Side-chain edits in a minibinder against a Marinomonas ABM domain-containing protein

The target was an ABM domain-containing protein from an unclassified Marinomonas.

Target sequence: MSNPVTILAPIKLAQGVTEAELLVASDTFQKEFVDHEACILRRELVKKSDTEYLDIVQFSDEQSVYQIMEKEQNHPVCQAFFALMSFSEEELASPLPIYQSLTTHTA

Starting binder sequence: SSKIEEYLKEIEKLSEELEKIIEKKGLKDSKKLKSILYAFNYVVEESPSLARAYLKVMLNKTEDEEIKEIARKMLDIIDKVIEEKEKQ

Backbone model:
């Protein structure tokens, strides 16, 4: 039995990277990494503003979050995806909150 | 087009040269540079504009002039690929 969790990962594009380029890179990241990870249950990339995006990712459990984060450190596709983003030192130092996924409703 | 295919072959040769140079130098950031180059090679045919973005990221990430010189050559050729596709 799993206890699904959700991560809300903020994305800020590096200088000169366009939304269209982010979308192509997101498709590559999905195809080459996310699709191969059974513990990643759902993923949605959303836009708040021209400068603020959010990658909403649901995992099978909290342990899966840490396992995926470790795997990403050495995965070239993952590192290339993150290279398109701008991170402040505060963002790099702060762990992302992990939310319990209570229920999912679809139409 | 035959022109785009020739440009892509030239890019492939430069990419192989760049990979060898990154590996040989053993730079602190070589792992990230290899990842960026991998992504470049993966998208270059289908999305030259994203490939161009990866080259610009590489140019901003490294201070190594030999790597920069090759990346600039690749950037010039990518611009030609984009221009040629716009004619069609």
């Amino acid at each position: 039995m799993s206890n699904p969790v959700t991560i809300l990962a903020p994305i800020k594009l590096a200088q000169g990277v366009t939304e269209a380029e982010l979308l192509v890179a997101s498709d590559t990241f999905q195809k080459e990494f996310v699709d191969h990870e059974a513990c990643i249950l759902r993923r949605e990339l959303v836009k708040k503003s021209d400068t603020e995006y959010l990658d909403i990712v649901q995992f099978s459990d909290e342990q899966s979050v840490y396992q995926i984060m470790e795997k990403e450190q050495n995965h070239p596709v993952c590192q290339a995806f993150f290279a398109l983003m701008s991170f402040s030192e505060e963002e790099l130092a702060s762990p992302l909150p992990i939310y319990q996924s209570l229920t999912t409703h679809t139409a | 087009s035959s022109k785009i295919e020739e440009y892509l072959k030239e890019i492939e040769k430069l990419s192989e040269e760049l990979e060898k140079i990154i590996e040989k130098k053993g730079l602190k950031d070589s792992k990230k540079l290899k990842s960026i180059l991998y992504a470049f090679n993966y998208v270059v045919e289908e999305s030259p504009s994203l490939a161009r973005a990866y080259l610009k990221v590489m140019l901003n990430k490294t201070e190594d002039e030999e790597i920069k010189e090759i990346a600039r050559k690749m950037l010039d050729i990518i611009d030609k690929v984009i221009e040629e596709k716009e004619k069609q």

All structures and outcomes described here were predicted by computation, and none was tested by experiment.

The first variant changed binder tyrosine 38 to phenylalanine and tyrosine 54 to methionine, and was predicted to outbind the starting design by far. In helix 2, Phe38 kept the target's Pro76 but released Val77. In helix 3, the flexible Met54 lay against target Ala80 and Ala83, where tyrosine had met Ala80 and Leu84. The binder shifted, bringing its Ala39 onto target Pro76, Gln79 and Ala80, while its Lys31 and Tyr42 lost hydrogen bonds to target Asn74 and Glu32. Less bulk may have allowed a closer fit. Both edits were carried forward in the incumbent, the best design so far.

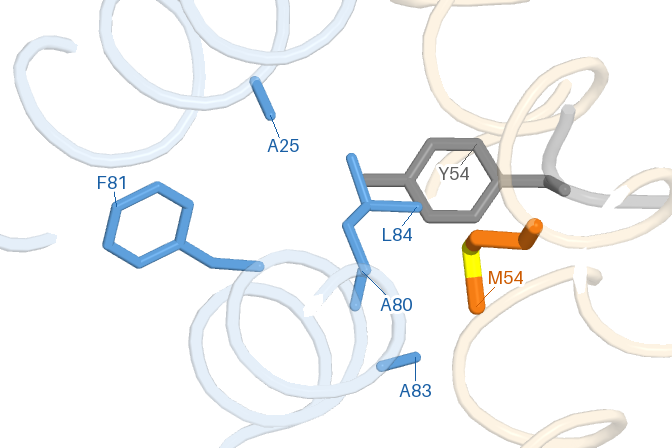
Tyrosine 54 to methionine near target Ala80, Ala83 and Leu84, with the old side chain gray, the new one orange and target residues blue. Throughout, dashed lines are the polar contacts of just the one model drawn; some don't hold up in repeat predictions, and the text doesn't count them.

With phenylalanine 38 to leucine and lysine 56 to tyrosine, the binder was predicted to grip the target far less tightly, and could not be placed reliably. Lys56, in helix 3, had formed a salt bridge with target Glu21 and a hydrogen bond to the backbone of target Gly16. Uncharged tyrosine cannot form that bridge, although losing the ring against target Pro76 may also have mattered.

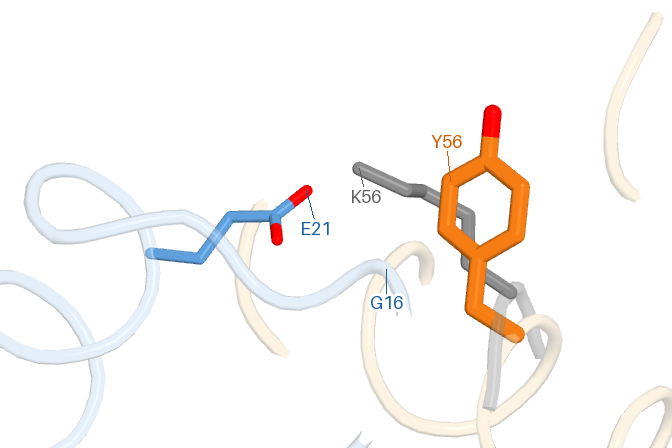
Lysine 56 to tyrosine near target Gly16 and Glu21.

Changing serine 49 to tyrosine and leucine 50 to lysine made predicted binding far worse and left the pose uncertain. Ser49 had only grazed target Val24, whereas its helix 3 neighbor Leu50 had nestled among target Ala25, Thr28, Ala80 and Leu84. Burying a charge in this largely nonpolar patch was the likelier problem, though the bulky tyrosine could have contributed.

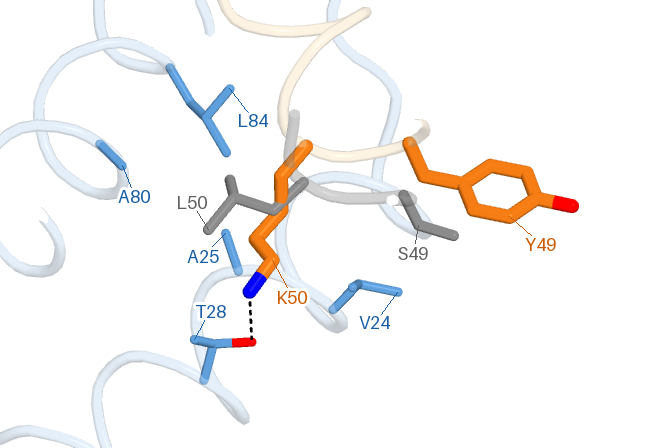
Leucine 50 to lysine and serine 49 to tyrosine near target Val24, Ala25, Thr28, Ala80 and Leu84.

The variant with glutamate 6 to lysine and valine 43 to threonine was predicted to underperform the incumbent badly. Position 6, in helix 1, made no lasting target contact with either residue. Val43, in helix 2, had rested on target Val77 and Ala80, but threonine only brushed Ala80. Binder Ala39 also lost target Pro76 and Gln79, and binder Ser47 its hydrogen bond to target Thr28. New contacts from binder Ser35 and Asn60 evidently did not compensate.

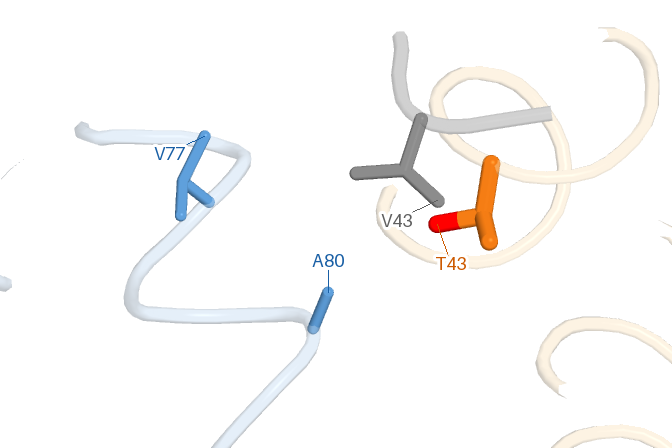
Valine 43 to threonine near target Val77 and Ala80.

Combining valine 43 to threonine with serine 49 to glutamate also gave a far looser predicted grip. Glu49 found no stable partner, Thr43 again only skimmed target Ala80, and binder Ser47 and Leu50 lost their hydrogen bond and packing, respectively, with target Thr28. The repeated result implicated Thr43, although it was never tried alone. Threonine resembles valine in shape but replaces a methyl group with a hydroxyl, probably a poor match for this nonpolar surface.

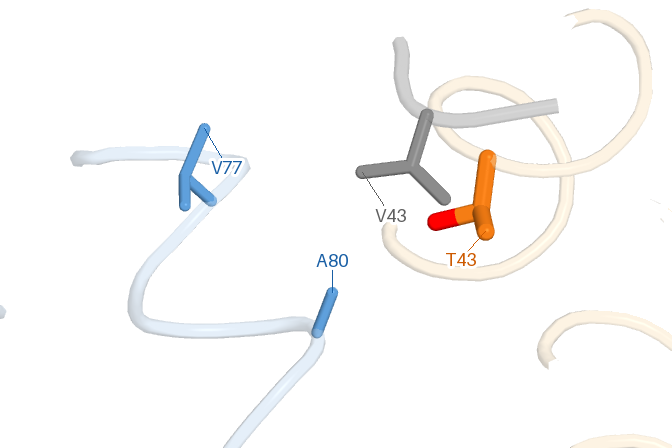
Valine 43 to threonine beside target Val77 and Ala80.

Editing phenylalanine 38 to tyrosine and tyrosine 42 to phenylalanine made little difference to predicted binding, and the incumbent stayed. Both helix 2 rings kept their target partners, Pro76 for position 38 and Pro76 and Val77 for position 42. The rings therefore seemed to matter more than their hydroxyls. Tolerance of the restored Tyr38 also hinted that position 54 lay behind the first variant's gain.

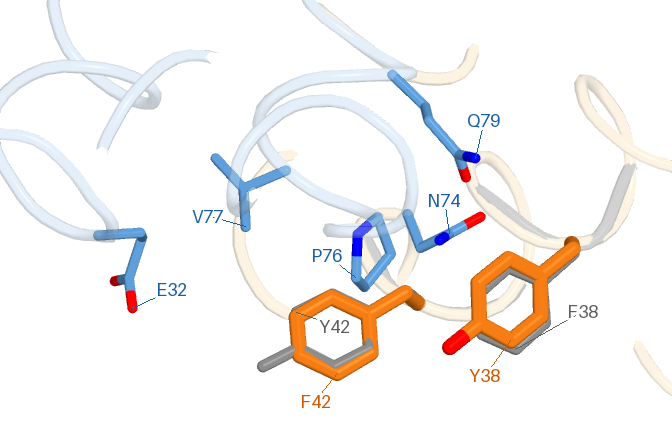
Tyrosine 42 to phenylalanine and phenylalanine 38 to tyrosine near target Glu32, Pro76 and Val77.

The binder with alanine 53 to tryptophan and valine 57 to isoleucine fell far short of the incumbent in predicted binding, with no dependable pose. In helix 3, Ala53 had sat against target Glu21 and Leu84, and Val57 against target Ala14 and Leu84. Both edits added bulk, and a site close enough to touch an alanine probably had no room for tryptophan.

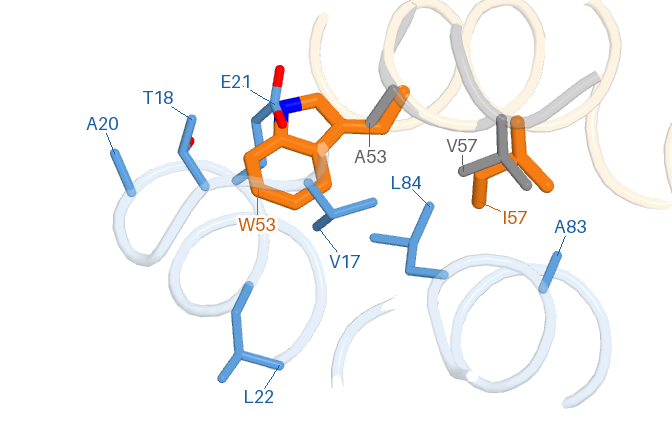
Alanine 53 to tryptophan and valine 57 to isoleucine, overlaid on the incumbent's pose near target Val17, Glu21 and Leu84.

The form carrying tyrosine 42 to methionine and lysine 56 to asparagine was expected to hold the target far more weakly, and its placement was unresolved. It gave up the ring that had covered target Pro76 and Val77, as well as the charge paired with target Glu21. Asparagine can form hydrogen bonds but is short and neutral. Either loss could have been responsible.

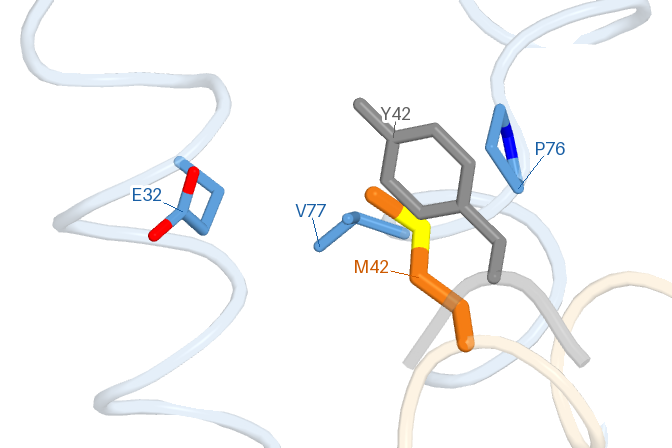
Tyrosine 42 to methionine near target Glu32, Pro76 and Val77.

Valine 43 to alanine together with lysine 56 to glutamate made the binder far worse in predicted binding, again without a trustworthy pose. Alanine offered less nonpolar surface to target Val77 and Ala80, while glutamate would be expected to repel target Glu21. Each replacement of Lys56 had now accompanied a large decline, though always alongside another edit.

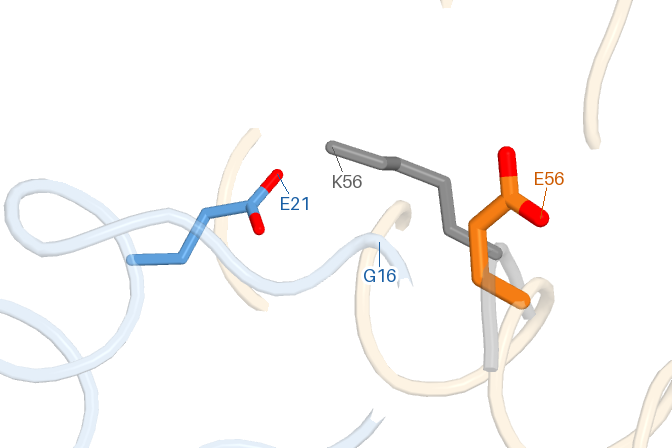
Lysine 56 to glutamate near target Gly16 and Glu21.

The variant with serine 47 to leucine and methionine 54 to leucine roughly matched the incumbent in predicted binding and was not adopted. Leu47, in the loop before helix 3, touched target Thr28 without serine's hydrogen bond, and Leu54 kept target Ala80 but not Ala83. Binder Val43 lost its packing, while binder Ser35 and Tyr42 gained hydrogen bonds to target Gln79 and Glu32. These changes may have offset one another.

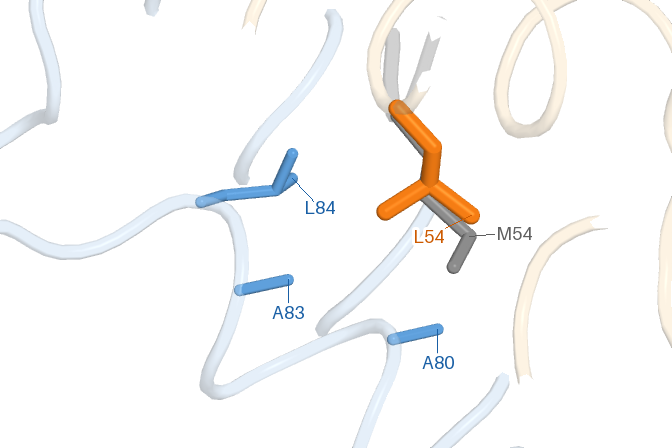
Methionine 54 to leucine near target Ala80, Ala83 and Leu84.

With serine 35 to aspartate and alanine 53 to leucine, the predicted grip was far weaker and no reliable pose emerged. Ser35, in helix 2, had made only glancing contact with target Gln79. As with tryptophan, crowding at position 53 against target Glu21 and Leu84 was a plausible cause, although the new charge at position 35 could not be excluded.

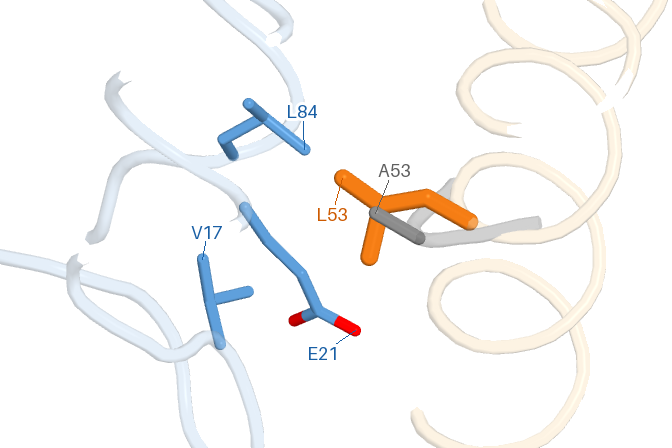
Alanine 53 to leucine near target Val17, Glu21 and Leu84.

Changing alanine 39 to proline and leucine 50 to valine made predicted binding worse. Pro39 retained alanine's contacts with target Pro76, Gln79 and Ala80, though proline can strain a helix. The shorter Val50 touched target Val24 and Ala25 but no longer reached Thr28, Ala80 or Leu84. Binder Val43, Met54 and Val57 also lost contacts, suggesting that leucine's reach had helped to seat the surrounding core.

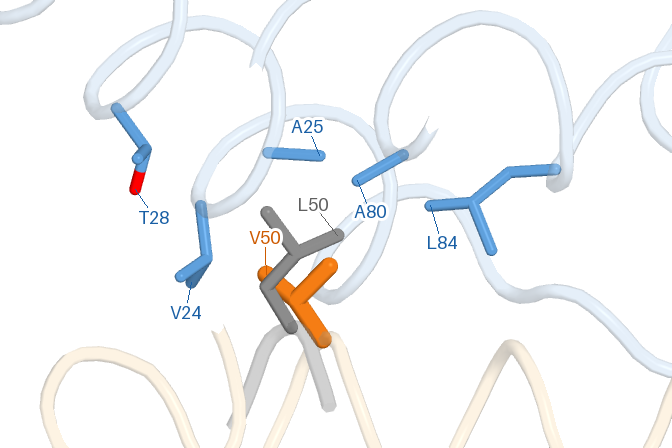
Leucine 50 to valine near target Val24, Ala25, Thr28, Ala80 and Leu84.

The binder with glutamate 46 to aspartate and alanine 53 to glutamate was predicted to underperform the incumbent by far, and its position was uncertain. Glu46, in helix 2, had scarcely met target Glu32, and aspartate preserved its charge. Glu53 would bring both bulk and a like charge beside target Glu21, consistent with the apparent shortage of space there.

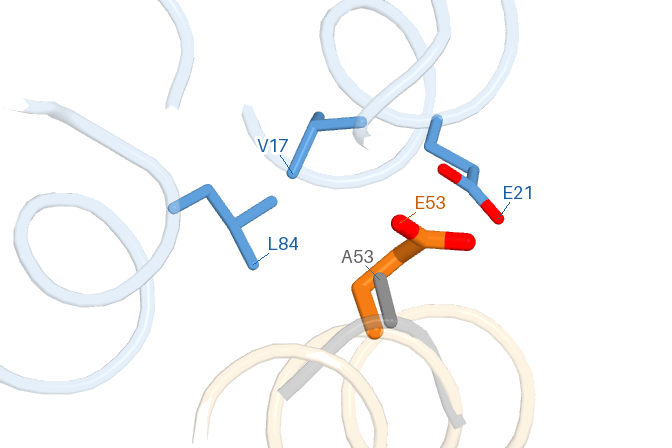
Alanine 53 to glutamate, overlaid on the incumbent's pose near target Val17, Glu21 and Leu84.

The form with glutamate 46 to leucine and valine 57 to leucine gripped the target less tightly in the prediction. Leu46 gained contact with target Glu32, but Leu57 met target Ala83 in place of Ala14 and Leu84. Binder Leu50 and Ala53 also lost Leu84, and binder Val43 lost target Ala80. The longer residue at position 57 may have pushed helix 3 away from Leu84.

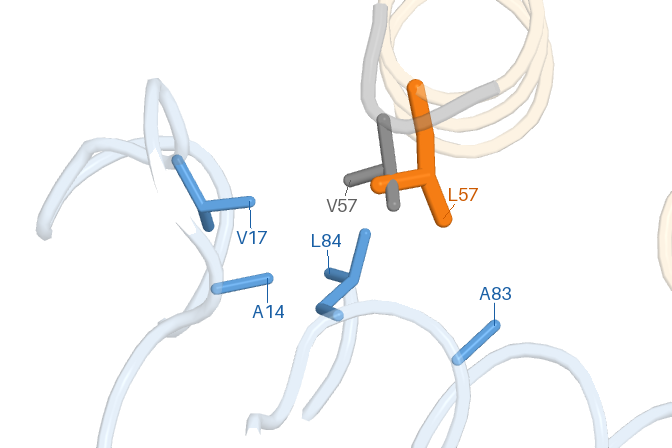
Valine 57 to leucine near target Ala14, Ala83 and Leu84.

Serine 49 to lysine with valine 57 to threonine left predicted binding about the same, and the incumbent was retained. Lys49 lay against target Val24. Thr57 kept target Leu84 but lost Ala14, and binder Lys56 lost its hydrogen bond to target Gly16. Valine's size may have mattered more than its nonpolar character here, unless Lys49 masked a cost.

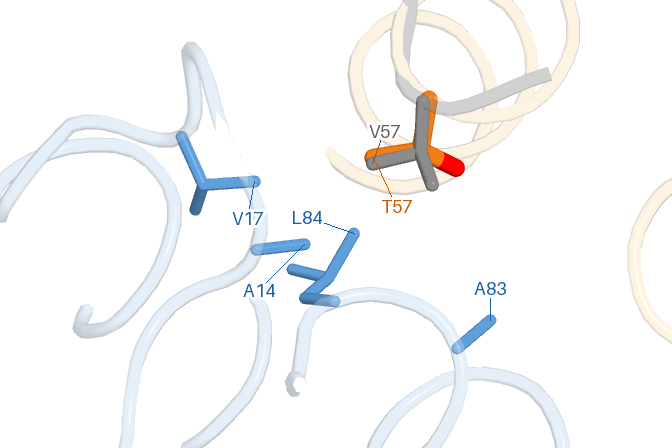
Valine 57 to threonine near target Ala14, Ala83 and Leu84.

The variant with serine 35 to methionine and glutamate 46 to lysine was predicted to outbind the incumbent and replaced it. Met35 rested against target Gln79 and Lys46 against target Glu32, turning marginal contacts into fuller ones. Methionine's length probably closed a gap, and lysine exchanged a like charge for an opposite one near Glu32, although no salt bridge was modelled. The contributions of the two edits could not be separated.

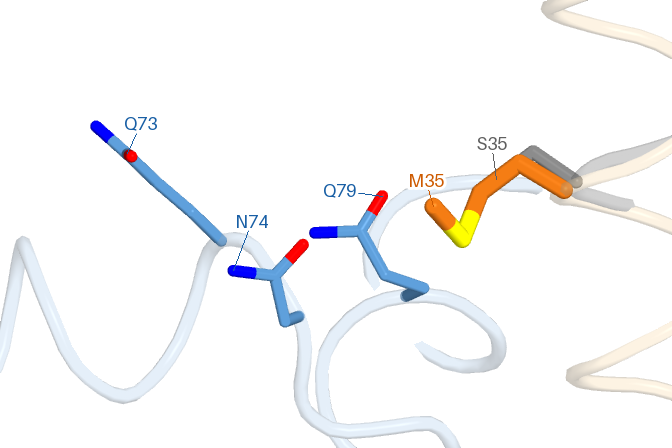
Serine 35 to methionine near target Gln73, Asn74 and Gln79.

This variant, carrying Met35, Phe38, Lys46 and Met54, was the best overall. It had a confidently modelled interface and far better predicted binding than the starting design.

Final binder sequence: SSKIEEYLKEIEKLSEELEKIIEKKGLKDSKKLKMILFAFNYVVEKSPSLARAMLKVMLNKTEDEEIKEIARKMLDIIDKVIEEKEKQ

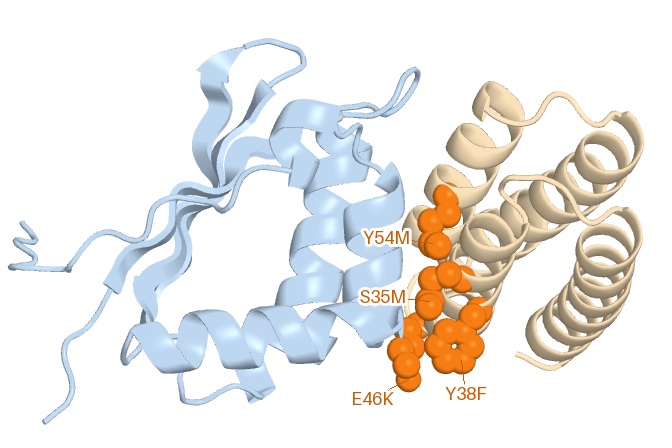
The final complex, with the target pale blue, the binder pale orange and side chains that differ from the start as orange spheres.

Because the edits came in pairs, the preferences at individual positions remained inferences. The predictions favored a closely fitted nonpolar core over target Pro76, Val77, Ala80 and Leu84. On the binder, this meant aromatic rings at 38 and 42, alanine at 39 and 53, valine at 43, leucine at 50, methionine or leucine at 54, and a valine-sized residue at 57. Around that core, they favored Lys56 paired with target Glu21, and Met35 together with Lys46 against target Gln79 and Glu32. They disfavored enlarging positions 53 or 57, making 43 or 50 smaller or more polar, replacing the rings with aliphatic side chains, and removing the positive charge at 56.